Substitutions in a minibinder against an actinomycete nitroreductase

An arginine, set on a strand and faced by acidic binder side chains, marked the site studied here on a nitroreductase from Actinomycetes. The binder was an 80-residue helical protein. All structures and binding effects described below came from computation, and none was measured.

Target sequence: MDWSRENAEQYMSSGGTEGTEMKGKPVVLLTTVGAKTGKLRKTPLMRVEHNGQYAIVASLGGAPKHPVWYHNVVKNPRVELQDGTVTGDYDAREVFGDEKAQWWERAVAAWPDYADYQQKTDREIPVFVLTPVG

Starting binder: YREELKGILREILASNDDVDQIAERAESRYMEFVDLPQDSPAYAFMLESVTQLLGLYEPDDPFDEADARAHVRSSLAKLN

The two are predicted to dock like this:
Amino acid sequence: MDWSRENAEQYMSSGGTEGTEMKGKPVVLLTTVGAKTGKLRKTPLMRVEHNGQYAIVASLGGAPKHPVWYHNVVKNPRVELQDGTVTGDYDAREVFGDEKAQWWERAVAAWPDYADYQQKTDREIPVFVLTPVG
Amino acid sequence: YREELKGILREILASNDDVDQIAERAESRYMEFVDLPQDSPAYAFMLESVTQLLGLYEPDDPFDEADARAHVRSSLAKLN
Repeated sequence: MDWSRENAEQYMSSGGTEGTEMKGKPVVLLTTVGAKTGKLRKTPLMRVEHNGQYAIVASLGGAPKHPVWYHNVVKNPRVELQDGTVTGDYDAREVFGDEKAQWWERAVAAWPDYADYQQKTDREIPVFVLTPVG
Repeated sequence: YREELKGILREILASNDDVDQIAERAESRYMEFVDLPQDSPAYAFMLESVTQLLGLYEPDDPFDEADARAHVRSSLAKLN
């Protein structure tokens, strides 16, 4: 069984009232434009929020390659994010240095396994900050 | 573990998924094994399979659905 597929389907079909947690931690639903197909793709990600901005973390469990959605965001940084029942458009910006360190700390606080994932790989796990459009 | 992994790969092959969906499903099914020890054969197999698939998956590359399915078939063949 596809563990994230059930969350995404429940999230969408319930309008954000079901499928909103993983191991008791809140999840958001990212919508990107597929880099190869141009079709909309939905990806459940751990919720990392601070003052109306979000972070999305391209960890893929510490695998040595970036997840597909990373490529989608790089090609088209205008994304949609659903946080529970609230959906909005955001512009994604990859962060580095001190800004990345701050957001990484918030990400690990939200999902401690990110620290373990980074230890599994020499790949610098990307972090994007999502800023509301408008 | 081999029979479980065969089931996962056969499910992907039986789908009508496009190239993006095949890659995303492989990622999602790999993540089901991420909490196992790194030397677990099931984890190692799924990690290797998804890593090889993603190494072929580049936005500007002509890699398509047929290529993705061929990769999944190759992975399945390794399980006998």

Each step applied one or more substitutions to the current lead, the best design up to that point, and was judged against it. Residues belong to the binder unless labelled as the target's.

1. A23L+H71F. A23, in helix 2, only grazed target V68, and the binder's H71, in helix 4, had no steady target contact. For this variant, predicted binding improved, and it became the current lead. L23 packed against target V68 while F71 stayed off the interface, although E24 lost contact with target V68 and M31 with target W3. Better hydrophobic coverage of the valine is a plausible reason, but neither substitution was tried alone.

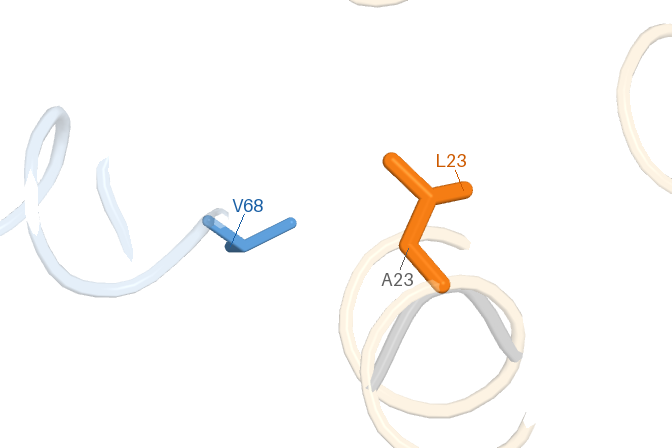
A23L beside target V68, with the old side chain in gray, the new one in orange and the target in blue. Throughout, dashed lines are the polar contacts of just the one model drawn; the text counts only contacts that most of the models share.

2. G55E. G55, in helix 3, brushed target K65. With G55E, predicted binding came out about equal to that of the current lead, which was kept. The glutamate lay against the lysine without forming a salt bridge, so the extra contact apparently added little.

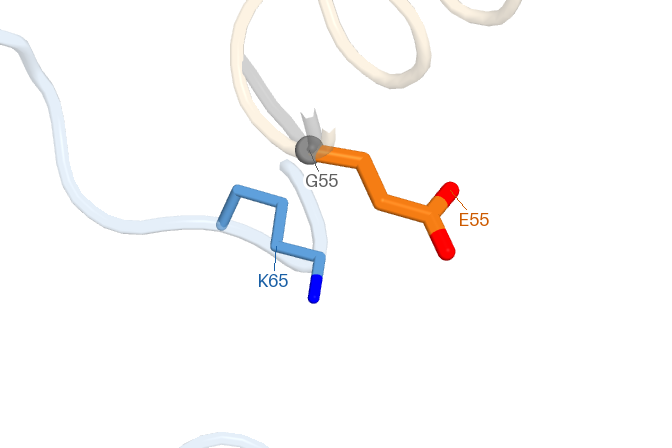
G55E beside target K65.

3. L47S. L47, in helix 3, rested on target A63. The modelled strength of binding shrank, and the substitution was dropped. S47 made no steady contact, and Y30 lost its hydrogen bonds to the backbone of target L60 and G61. The leucine probably both covered the alanine and helped hold Y30 against this loop.

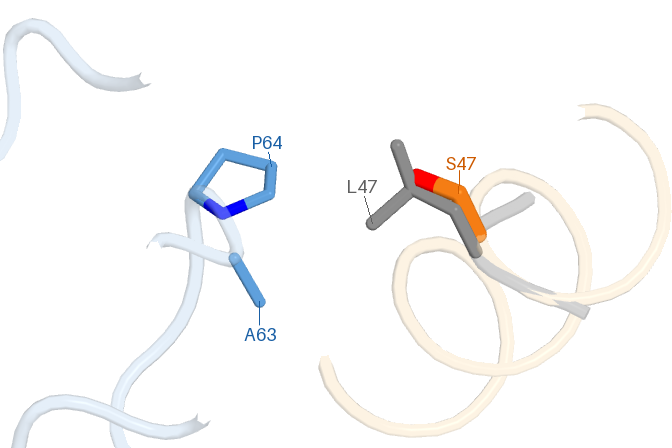
L47S with target A63 and P64.

4. D20N. D20, in helix 2, packed against target T37 and R41, hydrogen-bonding to the threonine and forming a salt bridge with the arginine. The variant was predicted to bind less strongly and was set aside. N20 kept the threonine contacts but lost the arginine, which paired with E24 instead. Since asparagine is nearly aspartate's shape, the missing charge was the likely cause.

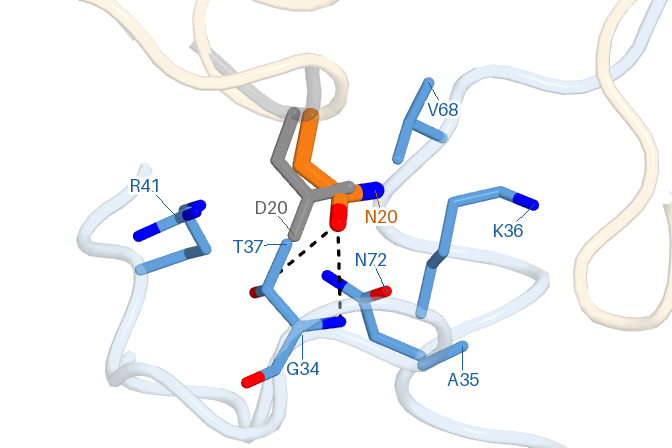
D20N among target residues including T37 and R41.

5. E24K+E32L. In helix 2, E24 lay against target R41, and E32 hydrogen-bonded to the backbone of target D2. After these substitutions, the binder was expected to bind far more loosely, and both were discarded. No reliable complex emerged. A lysine beside the arginine could repel it, and a leucine side chain cannot hydrogen-bond, but this step could not separate the two effects.

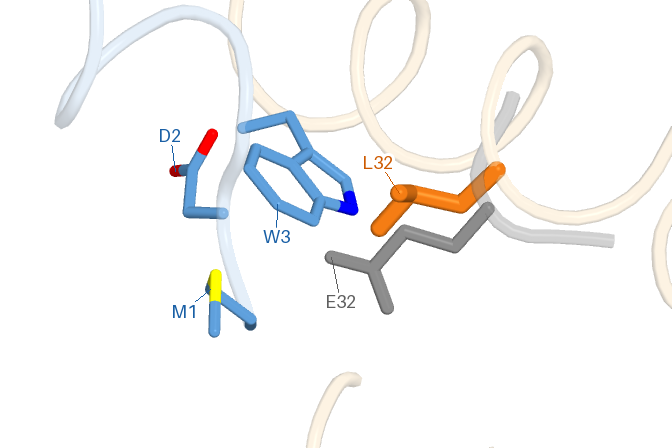
E32L near target M1, D2 and W3, with the variant laid onto the earlier design's pose.

6. D20A+Q21F+L47I. D20 engaged target T37 and R41, its helix neighbor Q21 leaned on that same arginine, and L47 covered target A63. Modelled binding deteriorated sharply, leaving the current lead in place. The binder's position was too uncertain to assign contacts. Removing the D20 charge may have contributed, as in step 4, while the shares of the bulky phenylalanine and branched isoleucine remained unknown.

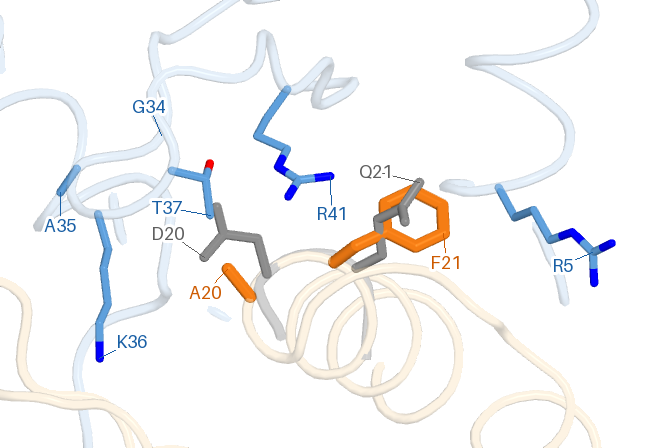
D20A and Q21F near target residues including R5, T37 and R41.

7. D20T+E24W+G55D. D20 and E24 both met target R41, while G55 skimmed target K65. Computed binding came out much weaker than for the current lead, and nothing was retained. The model gave no trustworthy arrangement. Stripping two acids from around the arginine was a plausible cause, though no single substitution could be blamed.

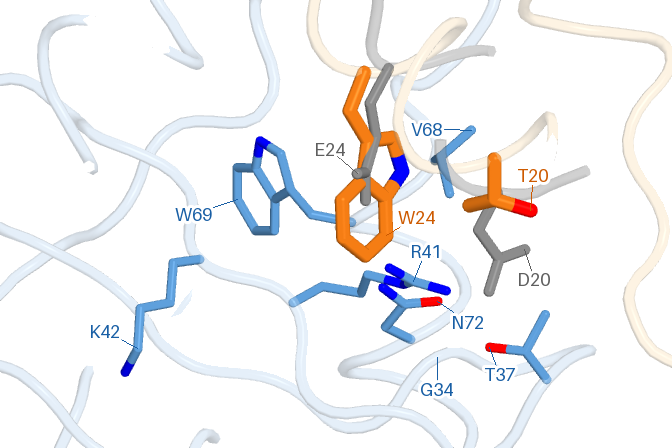
D20T and E24W near target residues including T37, R41 and V68, with the variant laid onto the earlier design's pose.

8. E24P+Y57W+P59A. E24 touched target R41. In helix 3, Y57 packed against target K36, V68 and H71, and P59 against target A35 and H71. The predicted strength of binding persisted, so the current lead stayed. P24 and A59 made no steady contacts, while W57 kept the tyrosine's partners, reached target A35 and added a backbone hydrogen bond to target K36. E58 gained a salt bridge to target K65 and a hydrogen bond to target H71, and M31 regained target W3. However, D18, V19 and E27 lost packing against target T37, K36 and V68, respectively. Gains and losses may have cancelled.

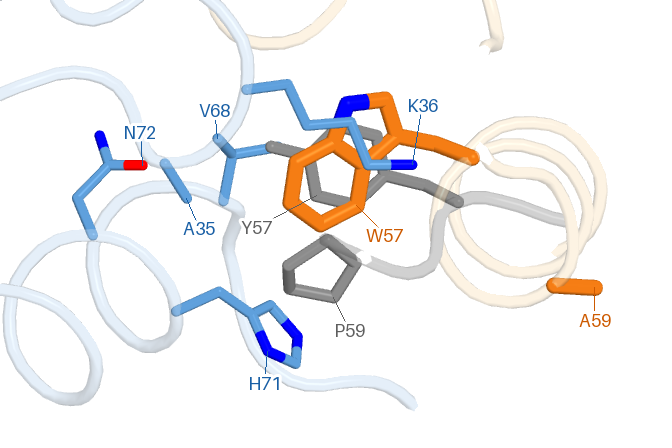
Y57W and P59A with target A35, K36, V68, H71 and N72.

9. D20N+F63Y. D20 bridged to target R41, and F63, in the loop after helix 3, made a backbone hydrogen bond to target K36. The variant was predicted to bind far less strongly and was rejected. N20 only skimmed its surroundings, Y63 had no steady contact, and P59 left target A35. The drop exceeded that for D20N alone, suggesting that the tyrosine added a cost, perhaps by shifting its loop.

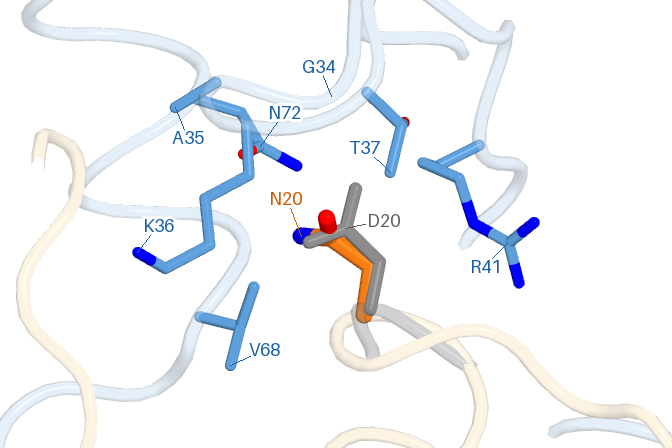
D20N among target residues including K36, T37 and R41.

10. R25Y+E32R+Y57K. R25, in helix 2, sat near the like-charged target R5, E32 bonded to the backbone of target D2, and Y57 lay across target K36, V68 and H71. Afterwards, the binder was expected to bind much more loosely, and the current lead was unchanged. No dependable binding mode was found. Trading an aromatic ring for a positive charge beside target K36 could have hurt, but that change was not isolated.

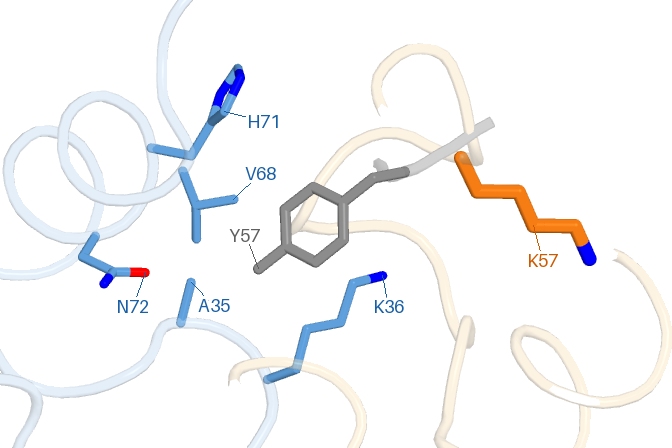
Y57K with target A35, K36, V68, H71 and N72.

11. E24K. E24 packed against target R41. For this variant, predicted binding deteriorated severely, and the lysine was not kept. The complex again could not be modelled with confidence, so E24K alone was enough to account for step 5. Because a proline had been tolerated here alongside other changes in step 8, repulsion from the arginine seemed a better explanation than loss of the glutamate.

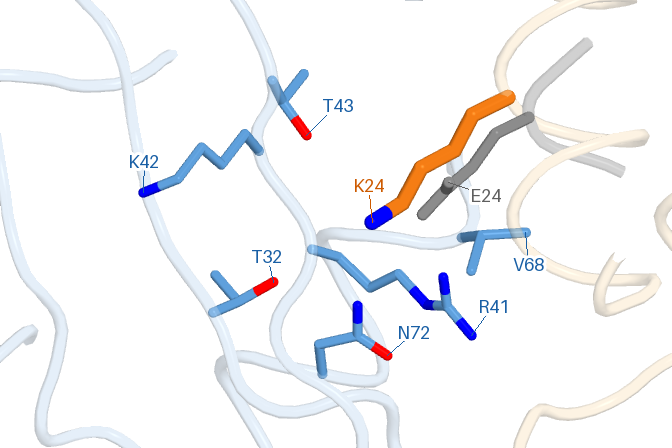
E24K near target residues including R41, K42 and V68, with the variant laid onto the earlier design's pose.

12. P59A. P59 rested on target A35 and H71. With P59A, predicted binding came out stronger, and the variant became the current lead. A59 itself had no steady contact, but E58 formed a salt bridge with target K65 and a hydrogen bond with target H71, as in step 8. The backbone hydrogen bonds from E58, D61 and F63 to target K36 gave way to one from Y57. Removing the rigid proline probably let the end of helix 3 settle differently.

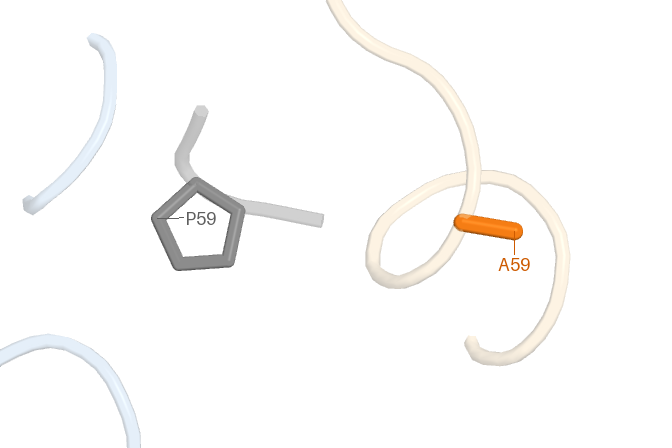
P59A, with the old binder laid onto the new pose and no target residue close enough to be drawn.

13. Q38E. Q38, in the loop after helix 2, barely reached target K120. The expected strength of binding held level, and the glutamine stayed. E38 touched the lysine just as lightly, suggesting that an opposite charge offered little without a close pairing.

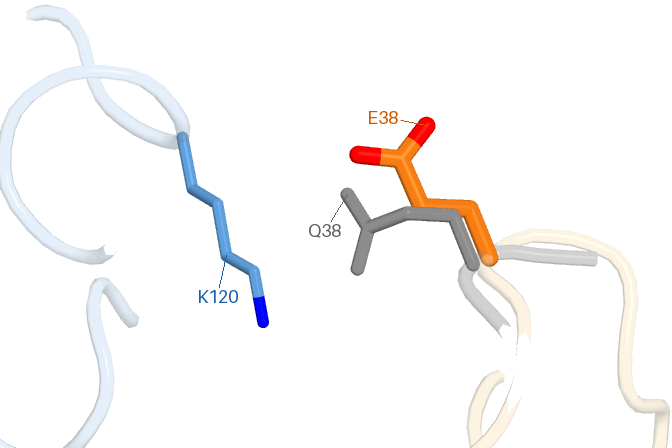
Q38E near target K120.

14. L54S. L54, in helix 3, packed against target K65. The variant was predicted to bind less strongly and was not carried forward. S54 still touched the lysine, and D20 gained a hydrogen bond to the backbone of target T37, so the contacts did not explain the decline. Serine's smaller nonpolar surface and weaker helix preference may have mattered.

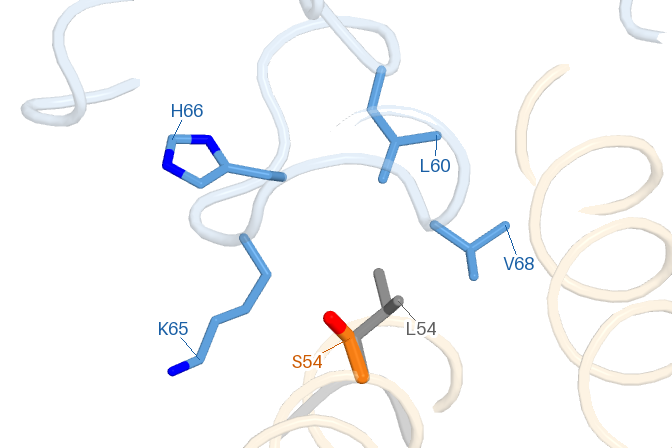
L54S with target L60, K65, H66 and V68.

15. Y30R+Q38F. Y30, in helix 2, hydrogen-bonded to the backbone of target L60 and G61 and packed against target L60 and A63, while Q38 grazed target K120. After this pair, the binder was expected to bind far more loosely, and neither was adopted. R30 kept only the bond to target L60, and F38 made no steady contact. Losing the ring's fit against the loop was the likelier cause, although Q38F was not tested separately.

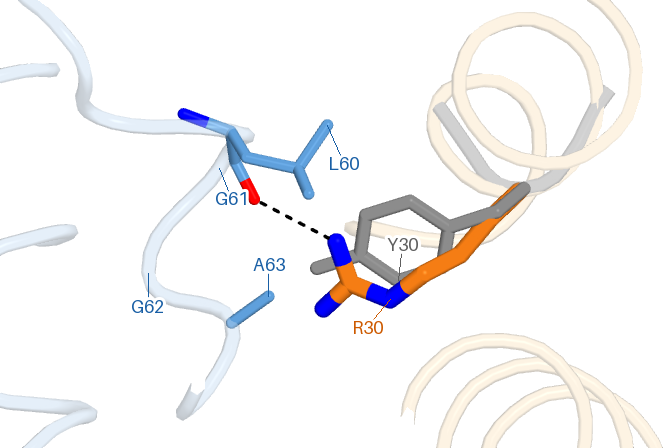
Y30R with target L60, G61, G62 and A63.

16. R25H+A26S+G55A. R25 sat near target R5, A26 in the same helix had no steady contact, and G55 brushed target K65. Computed binding improved, and this variant became the current lead. H25 packed against target D2, S26 stayed off the interface, and A55 still only brushed the lysine. E11 gained a hydrogen bond to the backbone of target M1, and R29 packed against that residue. Relief of charge repulsion and a helix steadied by alanine were both possible reasons, but the three substitutions could not be credited individually.

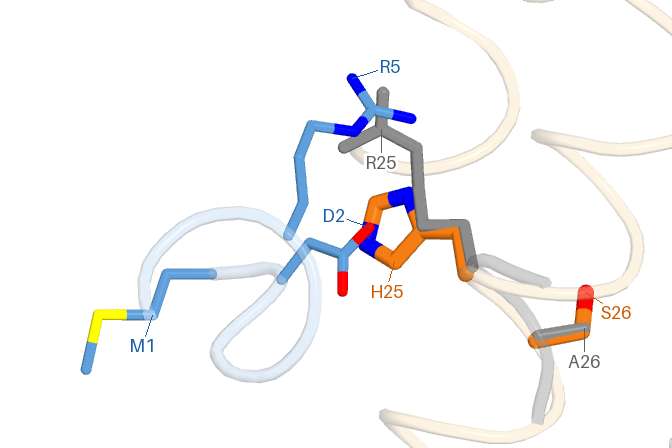
R25H and A26S near target M1, D2 and R5.

The best design overall came from step 16. It carried A23L+R25H+A26S+G55A+P59A+H71F and was predicted to bind far better than the starting binder, with a confidently modelled interface.

Final binder: YREELKGILREILASNDDVDQILEHSESRYMEFVDLPQDSPAYAFMLESVTQLLALYEADDPFDEADARAFVRSSLAKLN

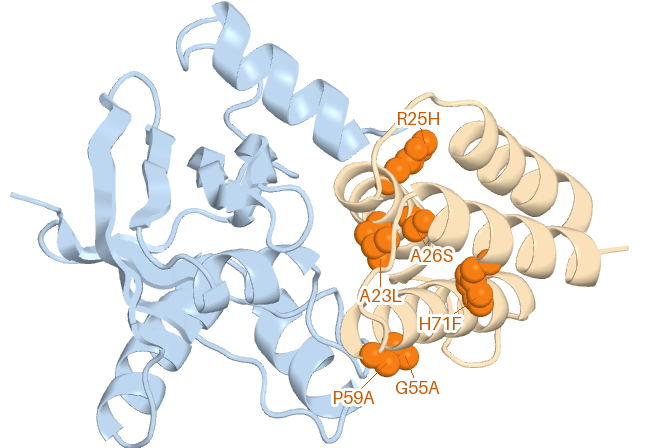
The final complex, with the target in pale blue, the binder in pale orange and side chains that differ from the start as orange spheres.

The predictions favored acidic side chains around target R41, with D18 forming salt bridges to it and to target K39, and D20 pairing with it while hydrogen-bonding to target T37. The target's L60 to A63 loop appeared to suit a tyrosine at position 30, supported by leucine at 47. Leucines at 23 and 54 and an aromatic ring at 57 covered target V68 and its surroundings. Alanine was preferred to proline at 59, with E58 then reaching target K65 and H71. Histidine in place of arginine at 25, near target R5, was favored only as part of a combination.

The predictions argued against removing the charge at 20, placing lysine at 24, or shrinking L47 or L54 to serine, and less directly against positive residues at 30 and 57. Adding glutamate at 38 or 55, near target lysines, brought no computed gain.